# Reading the mutations of a nanobody designed against acyl carrier protein

The target is an acyl carrier protein from Micrococcales, a member of the family that carries growing acyl chains between enzymes. Its site is mostly helical, with exposed phenylalanines and isoleucines among small polar and acidic residues.

Target sequence: MIDDATLRTILSTHLPEADAAERALADPEASLFELGLDSIATFALLDDLAAAGVQAEFTELIARPTVSFLREASQR

Starting nanobody (VHH) sequence: QVQLQESGGGLVQAGGSLRLSCTTSGFTSGINFMSWFRQAPGEEREFVGAIHIKTGRTDYADSVKGRFTISRDNAKNTFYLQMNSLKTEDTAVYYCAAIILHYSSSEGADIYWGQGTQVTVSS

The two are predicted to dock like this:
């Protein structure tokens, strides 16, 4: 399972607000798109997640763009 | 609403190539990705690949990387799936999809589907 420090680092790379990664971790059902993940960053986020061992496909992320999903995907 | 029509499916021998087309019409502003999915009998619909409209970046399922390529013709609102080195396990109904992200709602995205085109790869 991905740890929160690694996930925070990855998310803060792709979210524009300074506190957005912390907000995502604190509310794991919040939409990453509402927190500022844009369409340009979506593939780059998937690349960073794969490098950290999280196997998430594009369509899974867009269906559930949440920390809750990313934690579930990291356990597979 | 965006409307999608696939074409180009058919019967092809293993090792062969086939190009699918997806023509978009109607309201197309706001589409973030165009994508291809496939569904074999008794299986769930499987992601094949996507293209990001503004940048042209692509991403593919591992099972098709290096064999399939998505491209577009901007002048004709047409997206293509070039399928090379086809295998019998590529046999499926292939669907084109338009994906619109929601930035001010918790809903994530809307996906608009075409009707599908059959690809059959024979040994």
């Amino acid at each position: 399972m991905i740890d929160d420090a690694t996930l925070r680092t990855i998310l803060s790379t792709h979210l524009p607000e300074a506190d957005a990664a912390e907000r995502a971790l604190a509310d794991p059902e919040a939409s990453l798109f509402e927190l500022g993940l844009d369409s340009i960053a979506t593939f780059a986020l998937l690349d960073d997640l794969a490098a950290a061992g999280v196997q998430a496909e594009f369509t899974e992320l867009i269906a559930r763009p949440t920390v809750s999903f990313l934690r579930e995907a990291s356990q597979r | 609403q965006v409307q999608l029509q696939e074409s180009g499916g058919g019967l092809v021998q293993a090792g062969g190539s086939l190009r699918l087309s997806c023509t978009t019409s109607g309201f197309t502003s706001g589409i973030n990705f165009m994508s291809w999915f496939r569904q074999a009998p008794g299986e769930e619909r499987e992601f094949v690949g996507a293209i990001h409209i503004k940048t042209g970046r692509t991403d593919y399922a591992d099972s098709v990387k290096g064999r399939f390529t998505i491209s577009r013709d901007n002048a004709k609102n047409t997206f293509y799936l070039q399928m090379n080195s086809l295998k019998t396990e590529d046999t499926a109904v292939y669907y084109c999809a338009a994906i619109i992200l929601h930035y001010s709602s918790s809903e994530g995205a809307d996906i608009y589907w075409g009707q599908g085109t059959q690809v059959t790869v024979s040994s």

All structures and outcomes here come from computation, and none has been measured in the laboratory. Residues are numbered sequentially along each chain, not by an antibody scheme. Each design is made from and compared with the parent, the best design so far.

## Serine 106 to proline

Q: In the binder's CDR3, Ser106 makes a backbone hydrogen bond to target Glu34. What does proline do here?

A: The design ranks about the same, so the parent stays. Proline, which has no backbone NH, loses the bond and only grazes target Ser31 and Glu34. That bond appears dispensable.

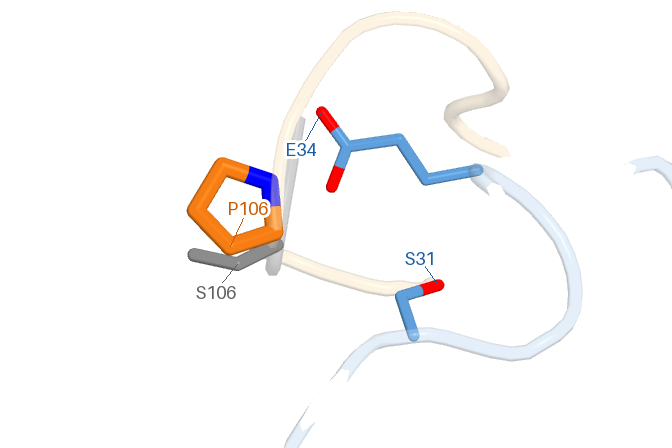
Serine 106 to proline, with the old side chain gray, the new one orange, and target Ser31 and Glu34 blue. The close-ups each come from a single predicted structure, whose polar contacts are dashed; the description keeps to bonds found in a majority of the models.

## Arginine 57 to isoleucine

Q: Binder Arg57, in CDR2, lies against target Phe43 and forms a salt bridge with target Asp47. How does isoleucine compare?

A: Computed binding holds steady, and arginine stays. Ile57 still meets Phe43, but the salt bridge goes, as does a backbone hydrogen bond from binder Ser105 to target Glu34. The charge pair seems to add little, perhaps because water competes for it.

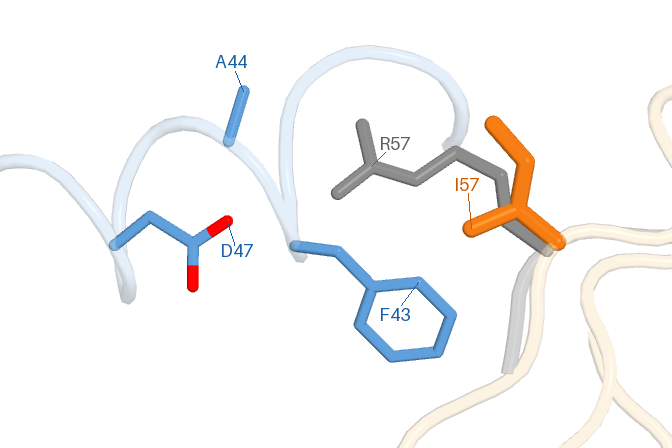
Arginine 57 to isoleucine, with target Phe43, Ala44 and Asp47.

## Threonine 58 to serine

Q: Thr58 in the binder's CDR2 has only glancing contact with target Phe43. What follows from changing it to serine?

A: The calculation favors neither, and the parent stands. Serine brushes Phe43 just as lightly, suggesting that threonine's methyl group does little at the interface.

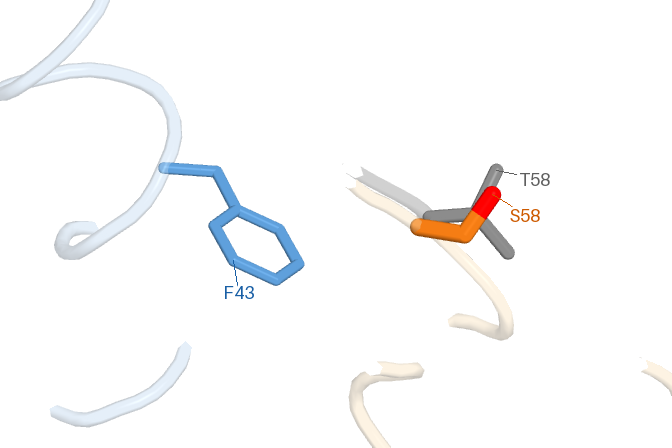
Threonine 58 to serine, with target Phe43.

## Serine 104 to tryptophan

Q: Binder Ser104, in CDR3, just reaches target Glu34. How does tryptophan fare in its place?

A: It ranks worse and is dropped. The complex cannot be modelled with confidence, so there are no new contacts to interpret. The large indole ring may be hard to accommodate in this loop.

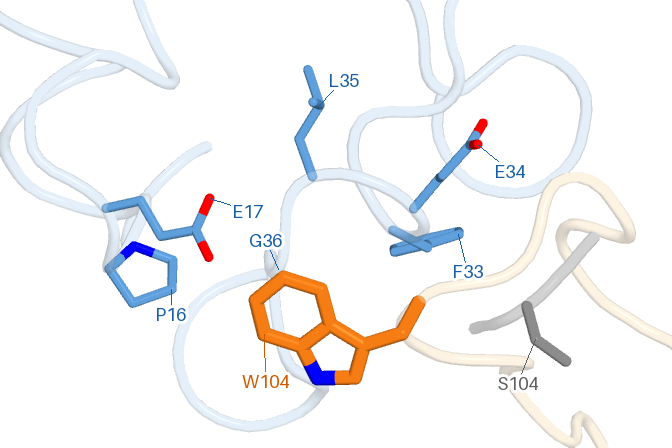
Serine 104 to tryptophan, with target residues including Phe33, Glu34 and Leu35.

## Tyrosine 103 to valine

Q: The binder's CDR3 residue Tyr103 rests on target Phe33 and Asp38 and hydrogen-bonds to the backbone of target Ser39. What happens with valine?

A: Computed binding goes down sharply, and tyrosine is retained. No reliable binding arrangement emerges. Short, β-branched valine plausibly cannot replace the reach of tyrosine's ring and hydroxyl in this parent.

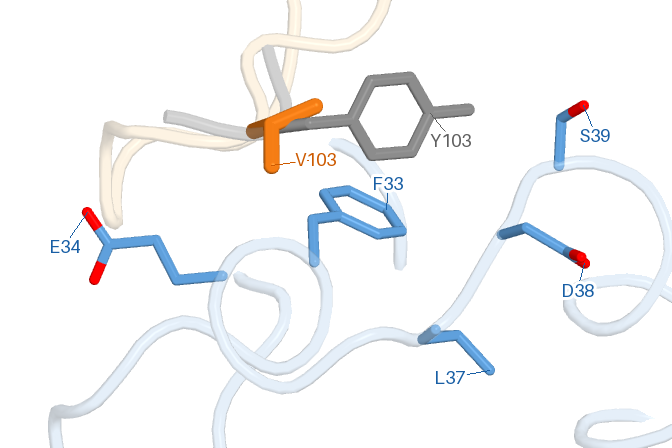
Tyrosine 103 to valine, with target residues including Phe33, Asp38 and Ser39.

## Histidine 52 to valine

Q: In the binder's CDR2, His52 hydrogen-bonds to target Ser39 and sits against both Ser39 and Ile40. What is the effect of valine?

A: The design ranks better and becomes the parent. Val52 gives up the hydrogen bond and the Ile40 contact, settling against target Ser39 and Phe43. A compact nonpolar side chain probably suits the exposed phenyl ring better than a polar imidazole does.

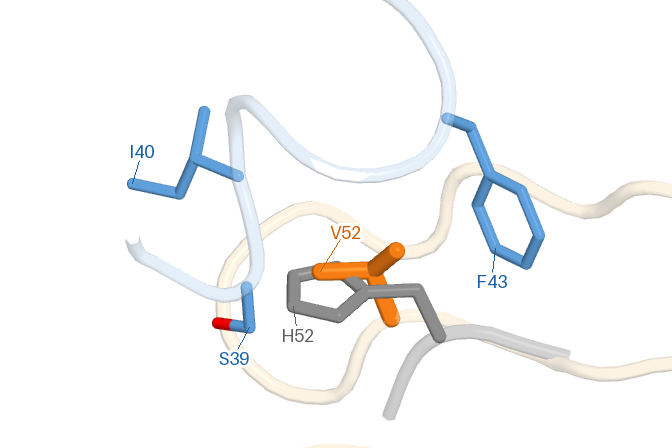
Histidine 52 to valine, with target Ser39, Ile40 and Phe43.

## Tyrosine 103 to leucine

Q: In this parent, binder Tyr103 contacts target Phe33 and Asp38 without its earlier hydrogen bond. How does leucine compare?

A: It ranks about level, and tyrosine stays. Leu103 keeps only the Phe33 contact, so a nonpolar side chain that reaches this ring may be enough. Valine was tried in a different parent, which limits any comparison between the two.

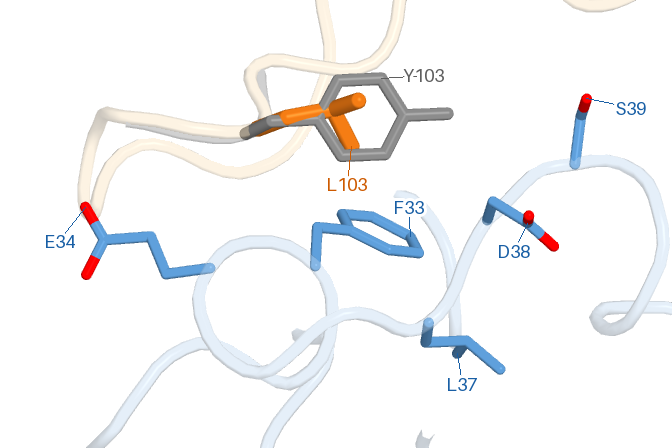
Tyrosine 103 to leucine, with target residues including Phe33 and Asp38.

## Histidine 102 to asparagine and glycine 108 to proline

Q: In the binder's CDR3, His102 skims target Ser31, Phe33 and Glu34, while Gly108 skims target Phe33, Ile62 and Pro65. What do asparagine at 102 and proline at 108 do together?

A: Computed binding goes up, and both mutations are carried forward. Asn102 only brushes target Phe33, whereas Pro108 nestles against target Phe33, Ala63 and Pro65. Proline may add nonpolar contact and stiffen the loop, but neither mutation is tested alone, so the gain belongs to the pair.

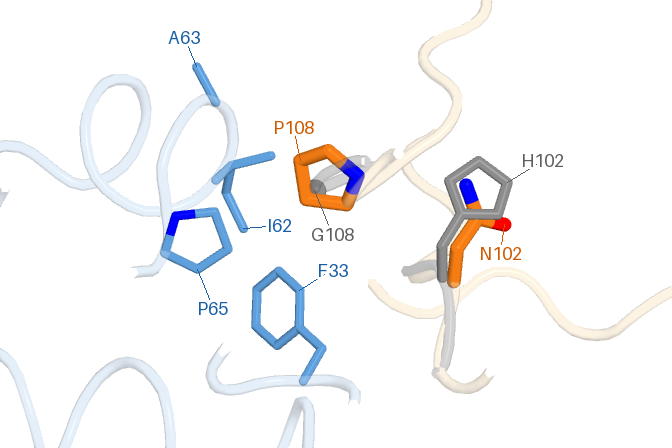
Histidine 102 to asparagine and glycine 108 to proline, with target Phe33, Ile62, Ala63 and Pro65.

## Proline 108 to valine

Q: Binder Pro108 now lies against target Phe33, Ala63 and Pro65. How does the similarly sized valine perform?

A: It is strongly disfavored by the calculation, so proline stays. Val108 keeps Phe33 and Pro65 but loses Ala63, and binder Ser105 loses its bond to target Glu34. These modest changes hardly explain so large a drop; β-branching may suit the loop's shape poorly.

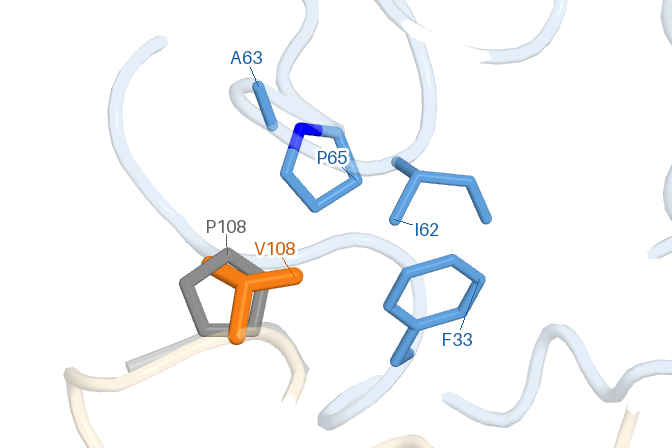
Proline 108 to valine, with target Phe33, Ile62, Ala63 and Pro65.

## Proline 108 to tyrosine

Q: What if binder Pro108, with those same contacts, becomes tyrosine?

A: The design ranks worse and is set aside. Tyr108 reaches target Ser31, Phe33, Arg64 and Pro65 but, like valine, misses Ala63. A close fit there may matter more than a wide reach.

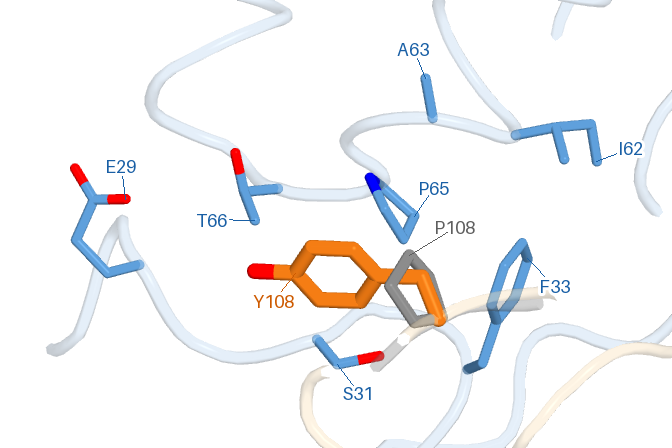
Proline 108 to tyrosine, with target residues including Ser31, Phe33, Ala63 and Pro65.

## Arginine 57 to tryptophan

Q: Binder Arg57 still leans on target Phe43 and pairs with target Asp47. What does tryptophan do there?

A: Computed binding goes down, and arginine remains. Trp57 has no salt bridge and scarcely meets Phe43. Binder Tyr103 also leaves target Asp38, and binder Ser105 loses its bond to target Glu34. Since isoleucine is tolerated, rigid bulk is a likelier cause than the missing charge.

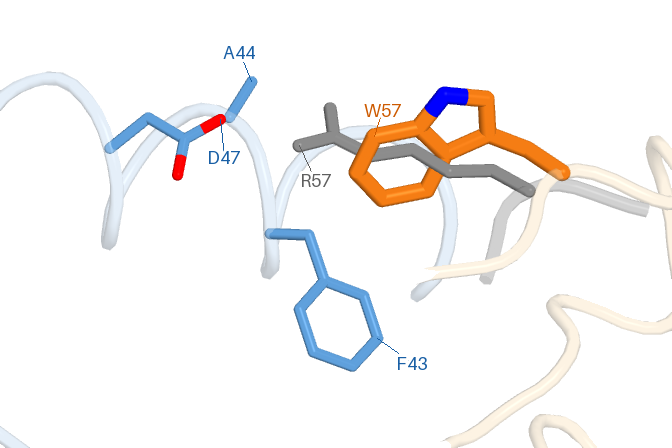
Arginine 57 to tryptophan, with target Phe43, Ala44 and Asp47.

## Tyrosine 103 to threonine and proline 108 to serine

Q: Binder Tyr103 contacts target Phe33 and Asp38, and binder Pro108 contacts target Phe33, Ala63 and Pro65. What happens when they become threonine and serine, respectively?

A: The ranking is essentially unchanged, and the parent is kept. Thr103 only grazes target Phe33 and Glu34. Ser108 hydrogen-bonds to the backbone of target Ile62 and Ala63 while fitting against Ala63 and Pro65. These bonds may offset lost packing, though the two mutations' effects cannot be separated.

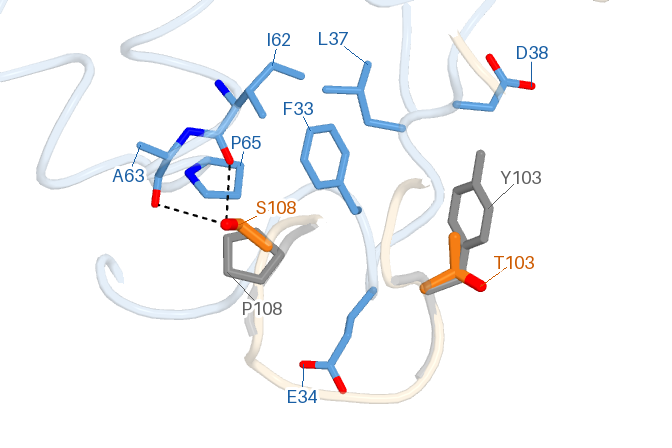
Tyrosine 103 to threonine and proline 108 to serine, with target residues including Phe33, Ile62, Ala63 and Pro65.

## Serine 104 to glycine

Q: Binder Ser104 makes only slight contact with target Glu34. What does changing it to glycine do?

A: The calculation disfavors it, so serine stays. Gly104 touches Glu34 just as faintly, but binder Tyr103 loses target Asp38 and binder Ser105 loses its bond to Glu34. Glycine's flexibility may unsettle the surrounding loop.

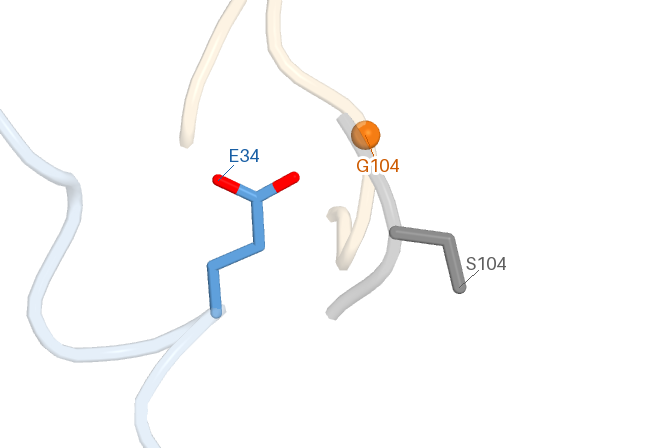
Serine 104 to glycine, with target Glu34.

## Threonine 55 to leucine

Q: Thr55, in the binder's CDR2, sits against target Ile40. How does leucine fare?

A: Computed binding is about the same, and the mutation is not kept. Leu55 is larger yet makes less contact with Ile40, so its extra nonpolar surface seems to go unused.

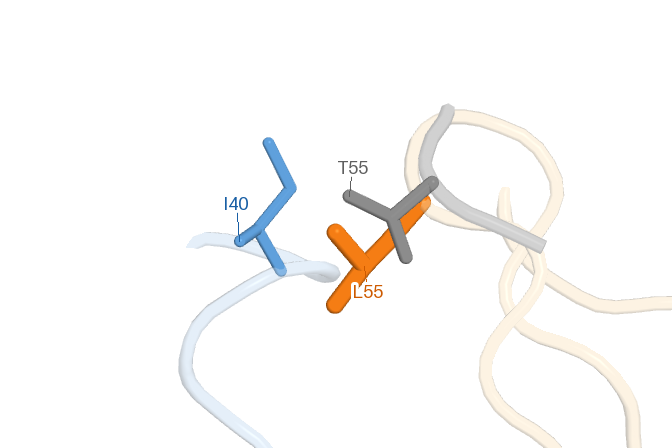
Threonine 55 to leucine, with target Ile40.

## Arginine 57 to leucine

Q: Binder Arg57 spans target Phe43 and Asp47. What is the result with leucine?

A: The design ranks alongside the parent, which stays. Leu57 loses the salt bridge and only brushes Phe43. Elsewhere, binder Lys54 gains a salt bridge to target Asp38, and binder Tyr103 trades its Asp38 contact for a hydrogen bond to the target's Ser39 backbone. Binder Val52 loses Ser39, and binder Ser105 its bond to target Glu34. These gains and losses may roughly cancel.

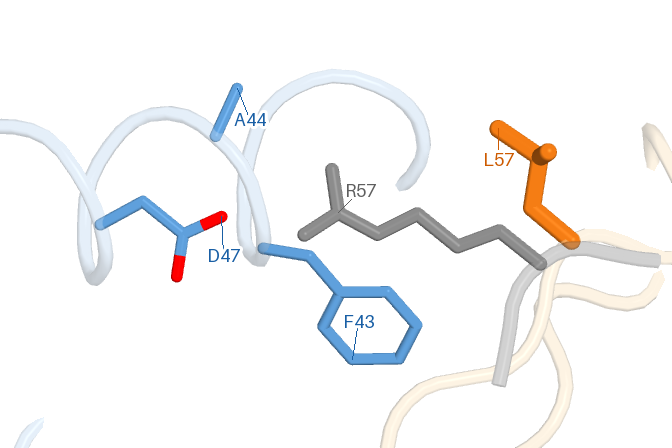
Arginine 57 to leucine, with target Phe43, Ala44 and Asp47.

## Asparagine 32 to aspartate

Q: In the binder's CDR1, Asn32 rests against target Ser39. What does aspartate, similar in shape but negatively charged, do?

A: It is favored by the calculation and joins the parent. Asp32 keeps the Ser39 contact, while binder Ser105 loses its bond to target Glu34 and binder Pro108 eases away from target Phe33 and Ala63. The contacts do not explain the improvement.

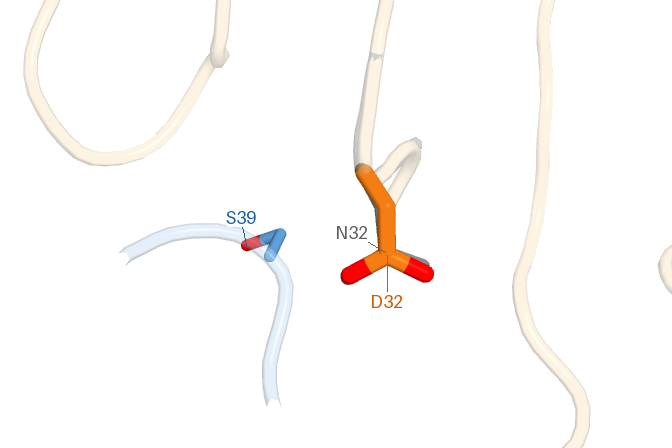
Asparagine 32 to aspartate, with target Ser39.

## Valine 52 to histidine

Q: Binder Val52 lies against target Ser39 and Phe43. What happens when histidine returns in this parent?

A: Computed binding goes down, and valine is kept. His52 hydrogen-bonds to target Ser39 and contacts Ser39, Ile40 and Phe43. In CDR3, Ser105 regains target Glu34, and Pro108 regains target Phe33 and Pro65. However, binder Ala50 loses Phe43, and binder Lys54 and Thr55 lose Ile40. Histidine may make its own contacts at the expense of its CDR2 neighbors.

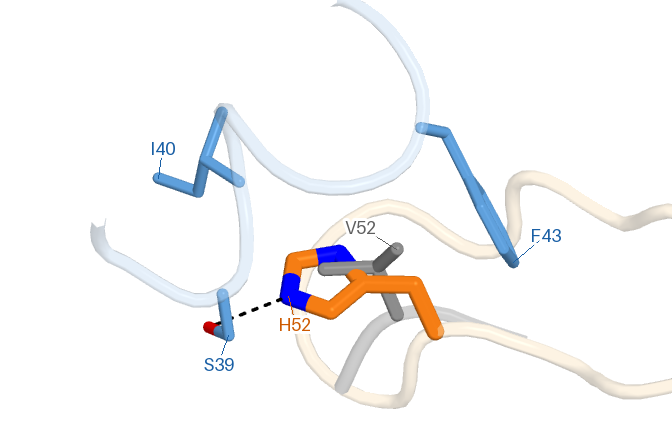
Valine 52 to histidine, with target Ser39, Ile40 and Phe43.

## The resulting nanobody

The best design overall combines asparagine 32 to aspartate, histidine 52 to valine, histidine 102 to asparagine and glycine 108 to proline. It ranks far better than the start, and its interface is predicted with confidence.

Final sequence: QVQLQESGGGLVQAGGSLRLSCTTSGFTSGIDFMSWFRQAPGEEREFVGAIVIKTGRTDYADSVKGRFTISRDNAKNTFYLQMNSLKTEDTAVYYCAAIILNYSSSEPADIYWGQGTQVTVSS

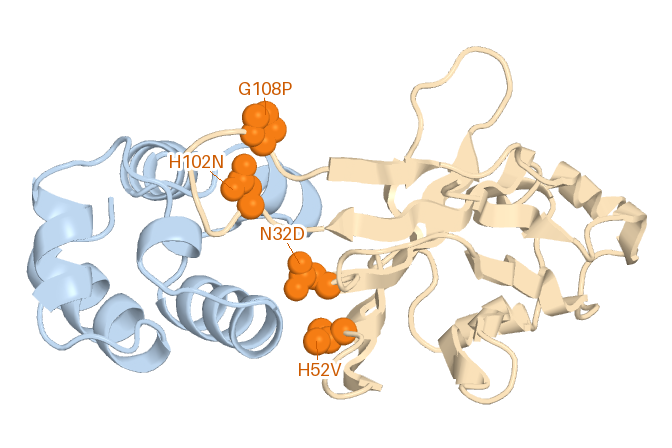
The whole final complex, with the target pale blue, the binder pale orange and the side chains that differ from the start as orange spheres.

## What this target wants from a binder

The predictions favor largely nonpolar cover for the target's exposed phenylalanines. Binder Phe33, Phe47, Ala50 and Ile99 surround target Phe58, with binder Phe33 and Ala50 also reaching target Phe43. Binder Leu101 meets target Phe33, Ser39 and Ile62, binder Phe37 meets target Thr59, and binder Asp59 adds contact with Phe43. These positions are never mutated, so their importance is inferred from contacts alone.

In the binder's CDR2, the calculation prefers compact, nonpolar valine to histidine at 52, with Lys54 and Thr55 resting on target Ile40. Position 57 accepts arginine, isoleucine or leucine, so its salt bridge appears optional. In CDR1, aspartate is favored over asparagine at 32, for reasons that remain unclear.

In the binder's CDR3, the predictions favor tyrosine or leucine at 103 to reach target Phe33, serine at 104, and proline at 108 together with asparagine at 102. Threonine at 103 paired with serine at 108 is a comparable alternative. The choices to avoid, according to the calculation, are tryptophan at 57 or 104, glycine at 104, valine at 103, and valine or tyrosine at 108.